# Single edits to a nanobody against a PqqD family protein

Target, a PqqD family protein from a Rhodospirillaceae bacterium: MQHGRLLRNFAQKNQRFIVSEKKTYSRNPAVTETDIDDELFLVEPESEEVFYMDTVSAGLWRLLEEPASFQDIISVYSAAFPDSDSKQIENDLRKALDDLLERGLALE

Starting nanobody (VHH): QVQLVESGGALVQPGGSLRLSCAASGFTGPPLFVRWYRQAPGKEREWVAGMRMSDSSTSYEDSVKGRFTISRDDARNTVYLQMNSLKPEDTAVYYCNVLSLSRYWGQGTQVTVSS

Predicted complex (target, then binder):
Amino acid sequence: MQHGRLLRNFAQKNQRFIVSEKKTYSRNPAVTETDIDDELFLVEPESEEVFYMDTVSAGLWRLLEEPASFQDIISVYSAAFPDSDSKQIENDLRKALDDLLERGLALE
Amino acid sequence: QVQLVESGGALVQPGGSLRLSCAASGFTGPPLFVRWYRQAPGKEREWVAGMRMSDSSTSYEDSVKGRFTISRDDARNTVYLQMNSLKPEDTAVYYCNVLSLSRYWGQGTQVTVSS
Repeated sequence: MQHGRLLRNFAQKNQRFIVSEKKTYSRNPAVTETDIDDELFLVEPESEEVFYMDTVSAGLWRLLEEPASFQDIISVYSAAFPDSDSKQIENDLRKALDDLLERGLALE
Repeated sequence: QVQLVESGGALVQPGGSLRLSCAASGFTGPPLFVRWYRQAPGKEREWVAGMRMSDSSTSYEDSVKGRFTISRDDARNTVYLQMNSLKPEDTAVYYCNVLSLSRYWGQGTQVTVSS
């Protein structure tokens, strides 16, 4: 079994940022985006499927411009919406992230 | 409202040093990333360096590794780019960029490396 520390060191050499101990997510690089009247649409070019991003999913997509952990994403949303219930924010983000992953718009 | 103000750009001889500052205001919490970009005349804007704000981890474009260092001062809400051993090829407008729920840009600061 390969030691995880060695693999992380090689990944650090090949990435813009040091690989985190936390699980990170990233955009699928094949997906393109289009903004129409302040609404975000993502296009999977092979299937030509078009996905509308609601407000939560659009913010999540923007944060994934760089690989990001779920905890960091929650922290950004919680700071931006301090009057909202933090548990509800986490639940909404988990659903949105799982949807992006299921559709192949984001990668683990 | 959100503002990013870069400063510190100047004319400097090859081999010289400069420190750029990016002062941020109007954010309601820490951003996800703070990044430096640059744009030389006739070229596209290119990424130079970045910091993940949750753990201060950093990354650099290959041509600046070992010469440039990004750092932070949370008391001043400021991120710095220390540029050493400057070369004519580093001549560009340098931009601060913040990645949060939106992407924010400063207006840029001119760095010129020339004898």

The starting binder covers a site with a mixed surface. Target Leu63, Ala68, Val76, Tyr77 and Phe81 form a largely hydrophobic patch, flanked by the acidic Glu65, Glu66 and Asp72, and the binder also reaches the target segment from Arg16 to Ile18. Residues are numbered sequentially along each chain, with no antibody scheme applied.

All structures, and all effects of edits on binding, are computed rather than measured. Each mutant carries one edit and is compared with the parent, the best design up to that point.

Mutant 1. Gly50His adds a side chain in CDR2, where the glycine only grazes target Phe17. The edit is predicted to be a loss for binding. The histidine makes marginal contact with target Glu66, and the pose shifts, separating binder Phe33 from target Phe17 and binder Trp47 from target Arg16. The ring probably does not fit the original arrangement.

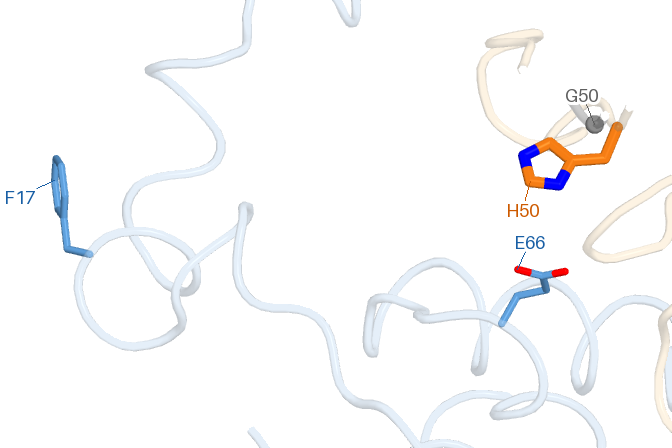
Gly50His near target Phe17 and Glu66, with the old residue in gray, the new side chain in orange and target residues in blue. These views use one predicted model apiece and draw its polar contacts as dashes; the text goes by what most predictions agree on, which may be fewer bonds.

Mutant 2. Arg52Ser shortens a CDR2 residue that hydrogen-bonds to the backbone of target Ile18. According to the model, the edit likely diminishes binding. Serine finds no stable partner, and binder Leu32 and Phe33 lose their packing against target Ala68 and Phe17, respectively. The position may need arginine's reach, its charge or both.

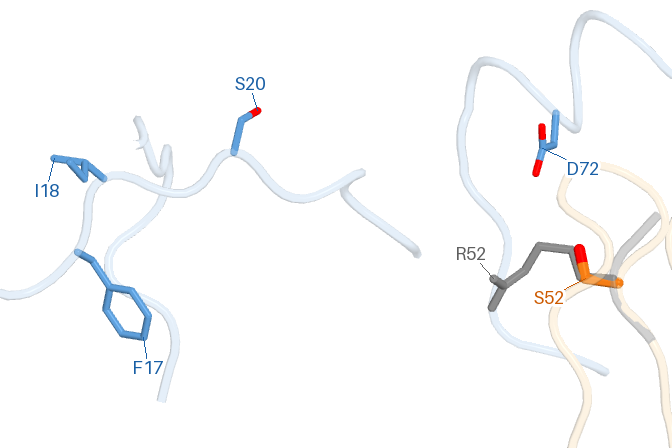
Arg52Ser with target Phe17, Ile18, Ser20 and Asp72.

Mutant 3. Arg35Glu reverses the charge of a CDR1 residue that forms salt bridges with target Glu65 and Glu66 and lies near target Arg16. When the edit is introduced into the parent, predicted binding declines. The glutamate loses those bridges and sits close to target Glu66, so attraction has probably given way to repulsion.

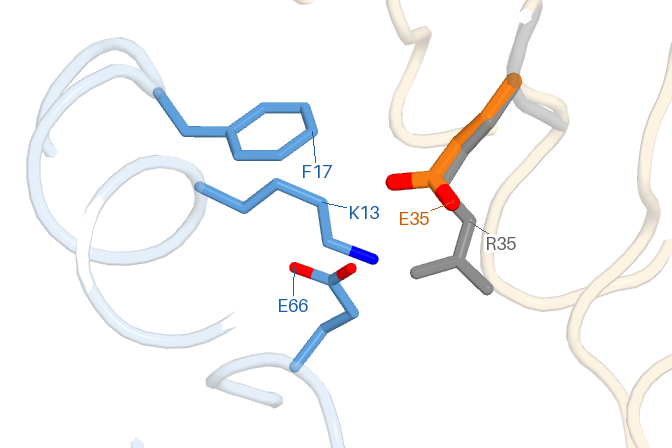
Arg35Glu with target Lys13, Phe17 and Glu66, the old binder superimposed on the new pose.

Mutant 4. Leu101Ile moves the branch point of a CDR3 side chain that rests against target Leu63, Val76, Tyr77 and Phe81. The resulting binder is predicted to grip the target more firmly, and it becomes the parent. Isoleucine keeps the contacts with target Tyr77 and Phe81, and its backbone hydrogen-bonds to target Arg62. Binder Arg103 gains a salt bridge with target Glu33, while binder Arg52 loses its bond to target Ile18. The new shape may seat CDR3 better. The backbone bond alone is an incomplete explanation, since it also appears in mutants 1 and 2.

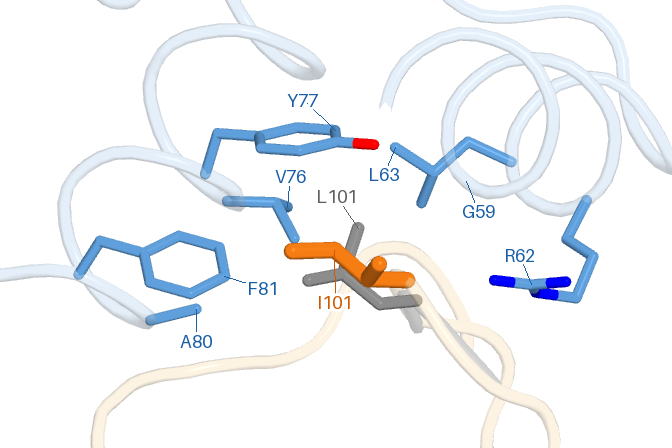
Leu101Ile among target Arg62, Leu63, Val76, Tyr77 and Phe81.

Mutant 5. Ser102Arg places a long, positive side chain at a CDR3 position that brushes target Arg62. With the edit in place, computed binding is weaker than the parent's. The arginine also makes little contact with target Arg62. Binder Thr28 gains contacts with target Ala80 and Pro82, but binder Leu99 leaves target Glu66 and binder Arg103 leaves target Glu33. Repulsion between the new arginine and target Arg62 is a plausible cause.

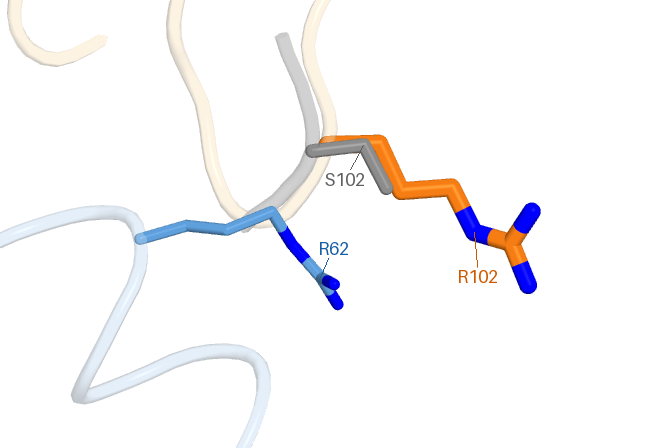
Ser102Arg beside target Arg62.

Mutant 6. Pro30Ile replaces a CDR1 proline in slight contact with target Val76. The prediction rates the edit neutral for binding, and it is not kept. Isoleucine only skims target Val76 and Ala79, and binder Arg52 regains its bond to target Ile18. The side chain probably lies too far out to bury much surface.

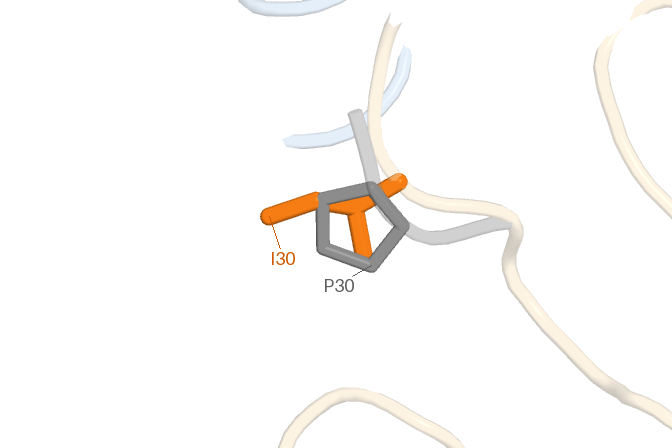
Pro30Ile, with no target residue near enough to be drawn.

Mutant 7. Phe33His puts a smaller, more polar ring at a CDR1 position that lies against target Glu66. The model suggests no effect on binding, so the parent stands. Histidine keeps only faint contact with target Glu66, and binder Leu99 stops packing against that residue. The phenyl ring's contact appears to be worth little.

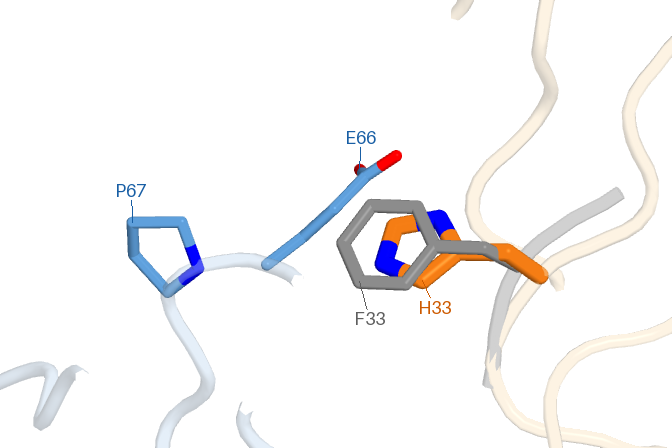
Phe33His with target Glu66 and Pro67.

Mutant 8. Leu99Lys introduces a charge in CDR3, where leucine packs against target Glu65 and Glu66. When the parent takes this edit, modelled binding falls sharply. Lysine forms a salt bridge with target Glu65, hydrogen-bonds to the backbone of target Arg62 and touches target Leu63. However, binder Arg35 loses its bridge to target Glu65, binder Ile101 its bond to target Arg62, and binder Leu32 its contact with target Val76. The lysine seems to compete for partners that the binder already engages.

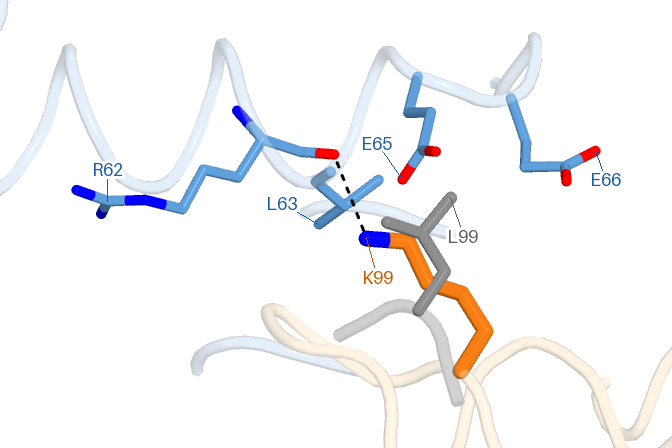
Leu99Lys with target Arg62, Leu63, Glu65 and Glu66.

Mutant 9. Thr28Asn alters a CDR1 residue that hydrogen-bonds to the backbone of target Ala79. The mutant is expected to hold the target as firmly as the parent does, and is not carried forward. Asparagine lacks that bond and merely brushes target Ala79 and Ala80, while binder Arg52 recovers its bond to target Ile18. Either the threonine's bond matters little or the changes offset each other.

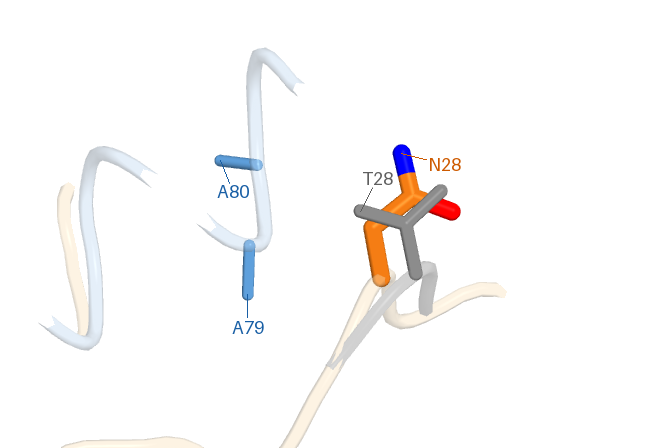
Thr28Asn near target Ala79 and Ala80.

Mutant 10. Ile101Pro constrains the CDR3 backbone where isoleucine meets target Tyr77 and Phe81 and bonds through its main chain to target Arg62. With proline in place, predicted binding is weaker than the parent's. Proline retains these contacts and adds target Gly59 and Leu63. Nearby, binder Leu99 moves from target Glu65 and Glu66 to Arg62, and binder Arg103 loses target Glu33. The rigid ring may fit locally at the expense of the rest of the loop.

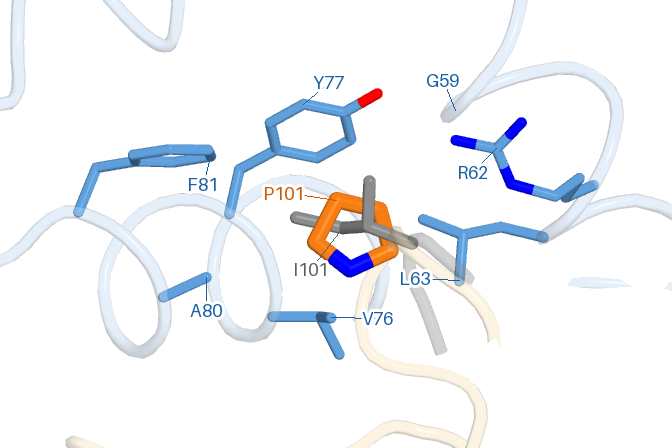
Ile101Pro among target Gly59, Arg62, Leu63, Tyr77 and Phe81.

Mutant 11. Gly29Glu adds an acidic side chain in CDR1, where glycine scarcely reaches target Ala79. The edit counts as neutral for predicted binding, and the glycine stays. Glutamate rests on target Ala80, binder Pro30 settles against target Val76 and Ala79, and binder Phe33 meets target Ala68. Loss of the bridge between binder Arg103 and target Glu33 accompanies this extra packing, which apparently brings no net benefit.

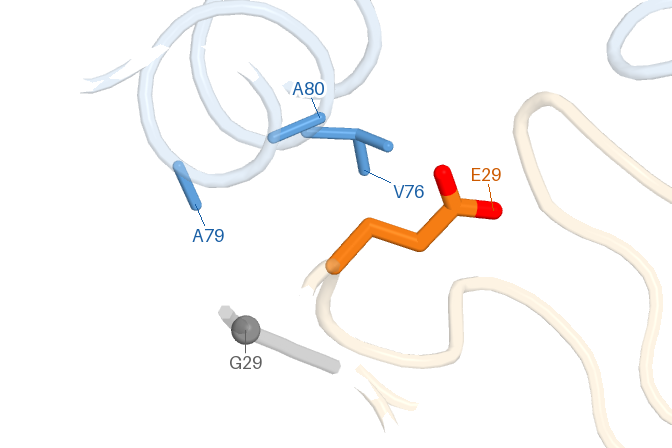
Gly29Glu with target Val76, Ala79 and Ala80.

Mutant 12. Ser54Lys replaces a CDR2 serine that hydrogen-bonds to target Asp72. The model indicates that the edit likely reduces binding. Lysine forms a salt bridge with target Asp72 but also approaches target Lys22. That like charge, together with the cost of ordering a long side chain, may outweigh the bridge.

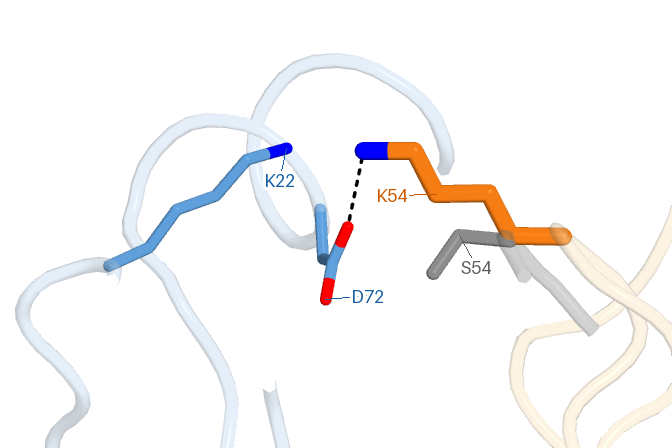
Ser54Lys with target Lys22 and Asp72.

Mutant 13. Ser102Phe puts an aromatic ring in CDR3, where serine lightly touches target Arg62. When the edit is introduced, computed binding holds steady, and the parent is retained. The ring lies against target Arg62, while binder Arg103 loses its bridge to target Glu33. Bulk seems tolerated here, which points to charge as the problem in mutant 5.

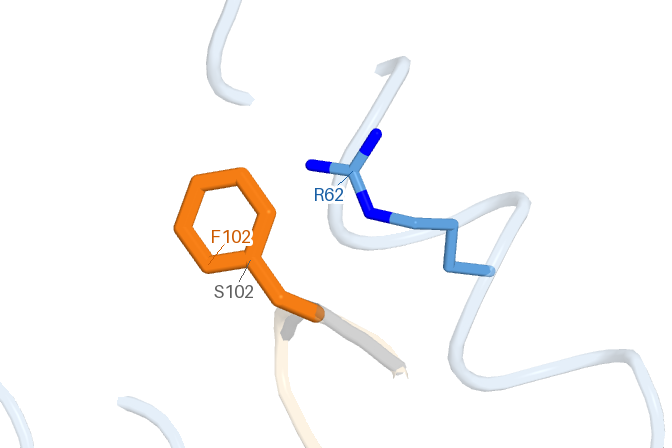
Ser102Phe beside target Arg62.

Mutant 14. Gly29Ile places a branched hydrophobic residue at the CDR1 position that grazes target Ala79. It yields a binder predicted to grip less firmly than the parent. Isoleucine packs against target Ala80 and binder Phe33 against target Ala68, much as in mutant 11, so the contacts do not explain the decline. Branching next to the backbone may suit this loop less well than glutamate's flexible chain.

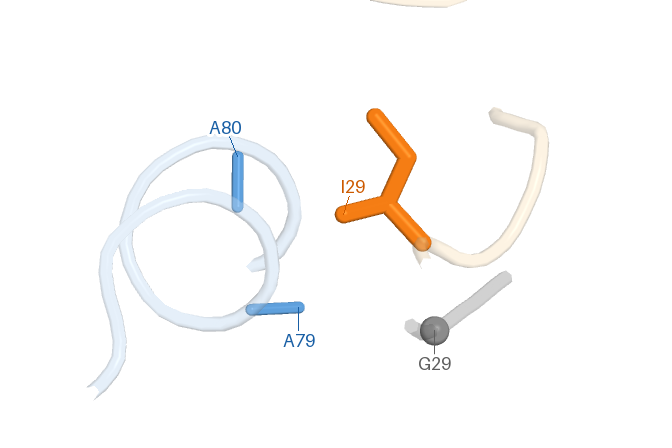
Gly29Ile near target Ala79 and Ala80.

Mutant 15. Arg52Asp reverses a CDR2 charge that, in this parent, has only glancing contact with target Ile18, Ser20 and Asp72. With aspartate in place, binding is predicted to be far weaker. The model cannot place the mutant reliably, so no new contacts can be assigned. Taken with mutant 2, the result suggests that positive charge here complements the acidic site even without close pairing.

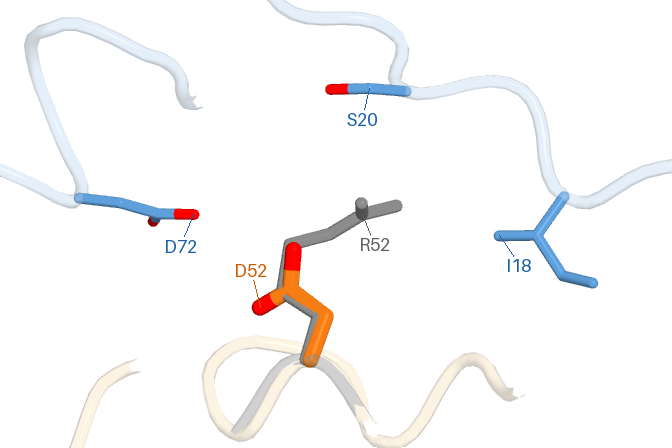
Arg52Asp with target Ile18, Ser20 and Asp72, the mutant superimposed on the parent's pose.

Mutant 16. Ser102Glu brings a negative charge to the CDR3 position at the edge of target Arg62. The computed verdict is neutral, and the edit is not adopted. Glutamate forms a salt bridge with target Arg62, while the bridge from binder Arg103 to target Glu33 disappears. The exchange may be even, or the new pair may gain little over contact with water.

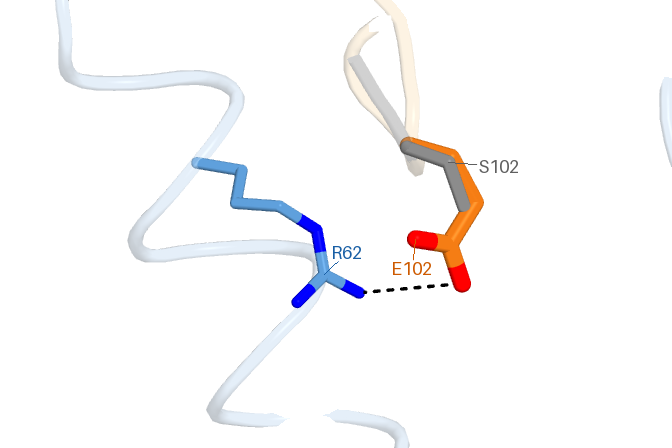
Ser102Glu beside target Arg62.

Mutant 17. Arg103Asp reverses the charge of a CDR3 residue that forms salt bridges with target Glu33 and Glu65, packs against target Arg62 and lies near target Arg27. By the model's account, binding is likely unaffected, and the parent remains. Aspartate loses the bridges and sits near the like charge of target Glu65. The contacts do not readily explain this tolerance, although attraction and repulsion may roughly cancel among such mixed charges.

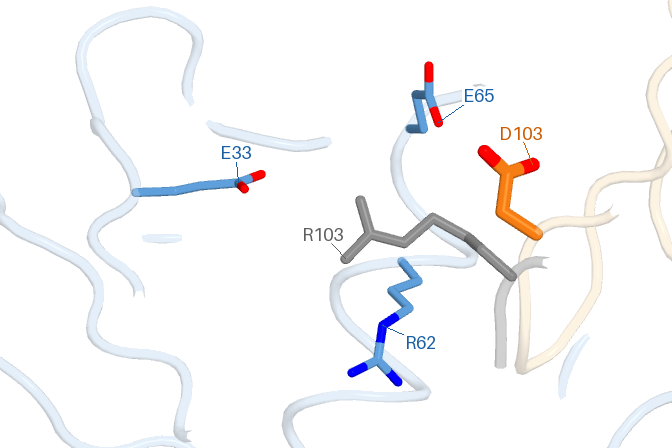
Arg103Asp with target Glu33, Arg62 and Glu65.

Mutant 18. Phe33Ser exchanges the CDR1 ring lying against target Glu66 for a small hydroxyl side chain. When the edit is introduced, predicted binding improves, and the mutant becomes the parent. Serine hydrogen-bonds to target Glu66. Binder Arg52 gains a salt bridge with that glutamate and a hydrogen bond to the backbone of target Pro67, and binder Thr28 packs against target Pro82. Serine probably both suits the carboxylate and makes room for the arginine, which the histidine ring of mutant 7 may be too large to do.

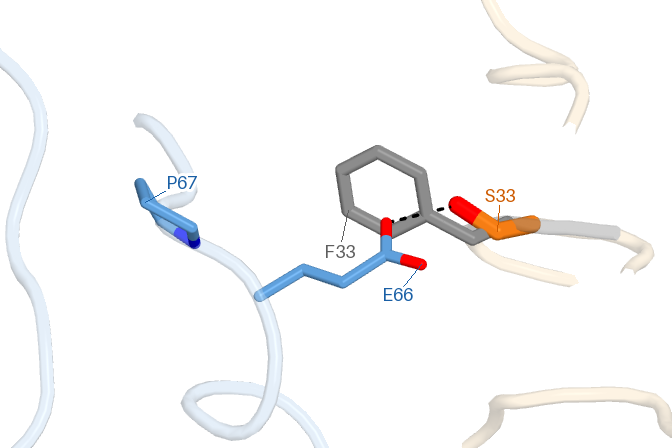
Phe33Ser with target Glu66 and Pro67.

The best design overall carries Leu101Ile and Phe33Ser. It is predicted to bind far better than the starting nanobody, and its interface is modelled with confidence.

Final nanobody: QVQLVESGGALVQPGGSLRLSCAASGFTGPPLSVRWYRQAPGKEREWVAGMRMSDSSTSYEDSVKGRFTISRDDARNTVYLQMNSLKPEDTAVYYCNVLSISRYWGQGTQVTVSS

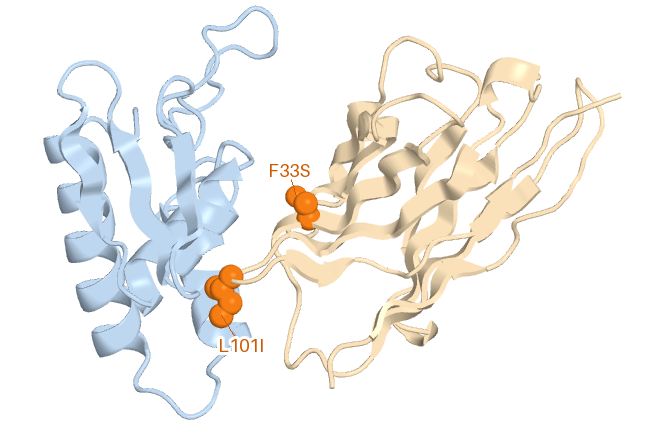
The final complex, with the target in pale blue, the binder in pale orange and binder Ser33 and Ile101 side chains as orange spheres.

Against this target, the predictions favor positive and small polar side chains facing the acidic Glu65, Glu66 and Asp72. Binder Arg35 and Arg52 supply the salt bridges, and Ser33 and Ser54 supply short-reach hydrogen bonds. Aliphatic residues provide the packing: binder Ile101 on target Tyr77 and Phe81, binder Leu99 along target Glu65 and Glu66, and binder Leu32, which no edit tests, on target Leu63, Ala68 and Val76. Binder positions 28, 30 and 103 tolerate the replacements tried, without benefit.

The predictions disfavor acidic residues at binder positions 35 and 52, and serine at 52. They also disfavor extra positive charge at 54, 99 and 102, where it appears to meet a basic target residue or displace existing pairs. Histidine at 50, isoleucine at 29 and proline at 101 likewise weaken modelled binding. A new salt bridge or extra packing is not enough in itself, and the favored edits are those that also appear to help neighboring binder residues engage the target.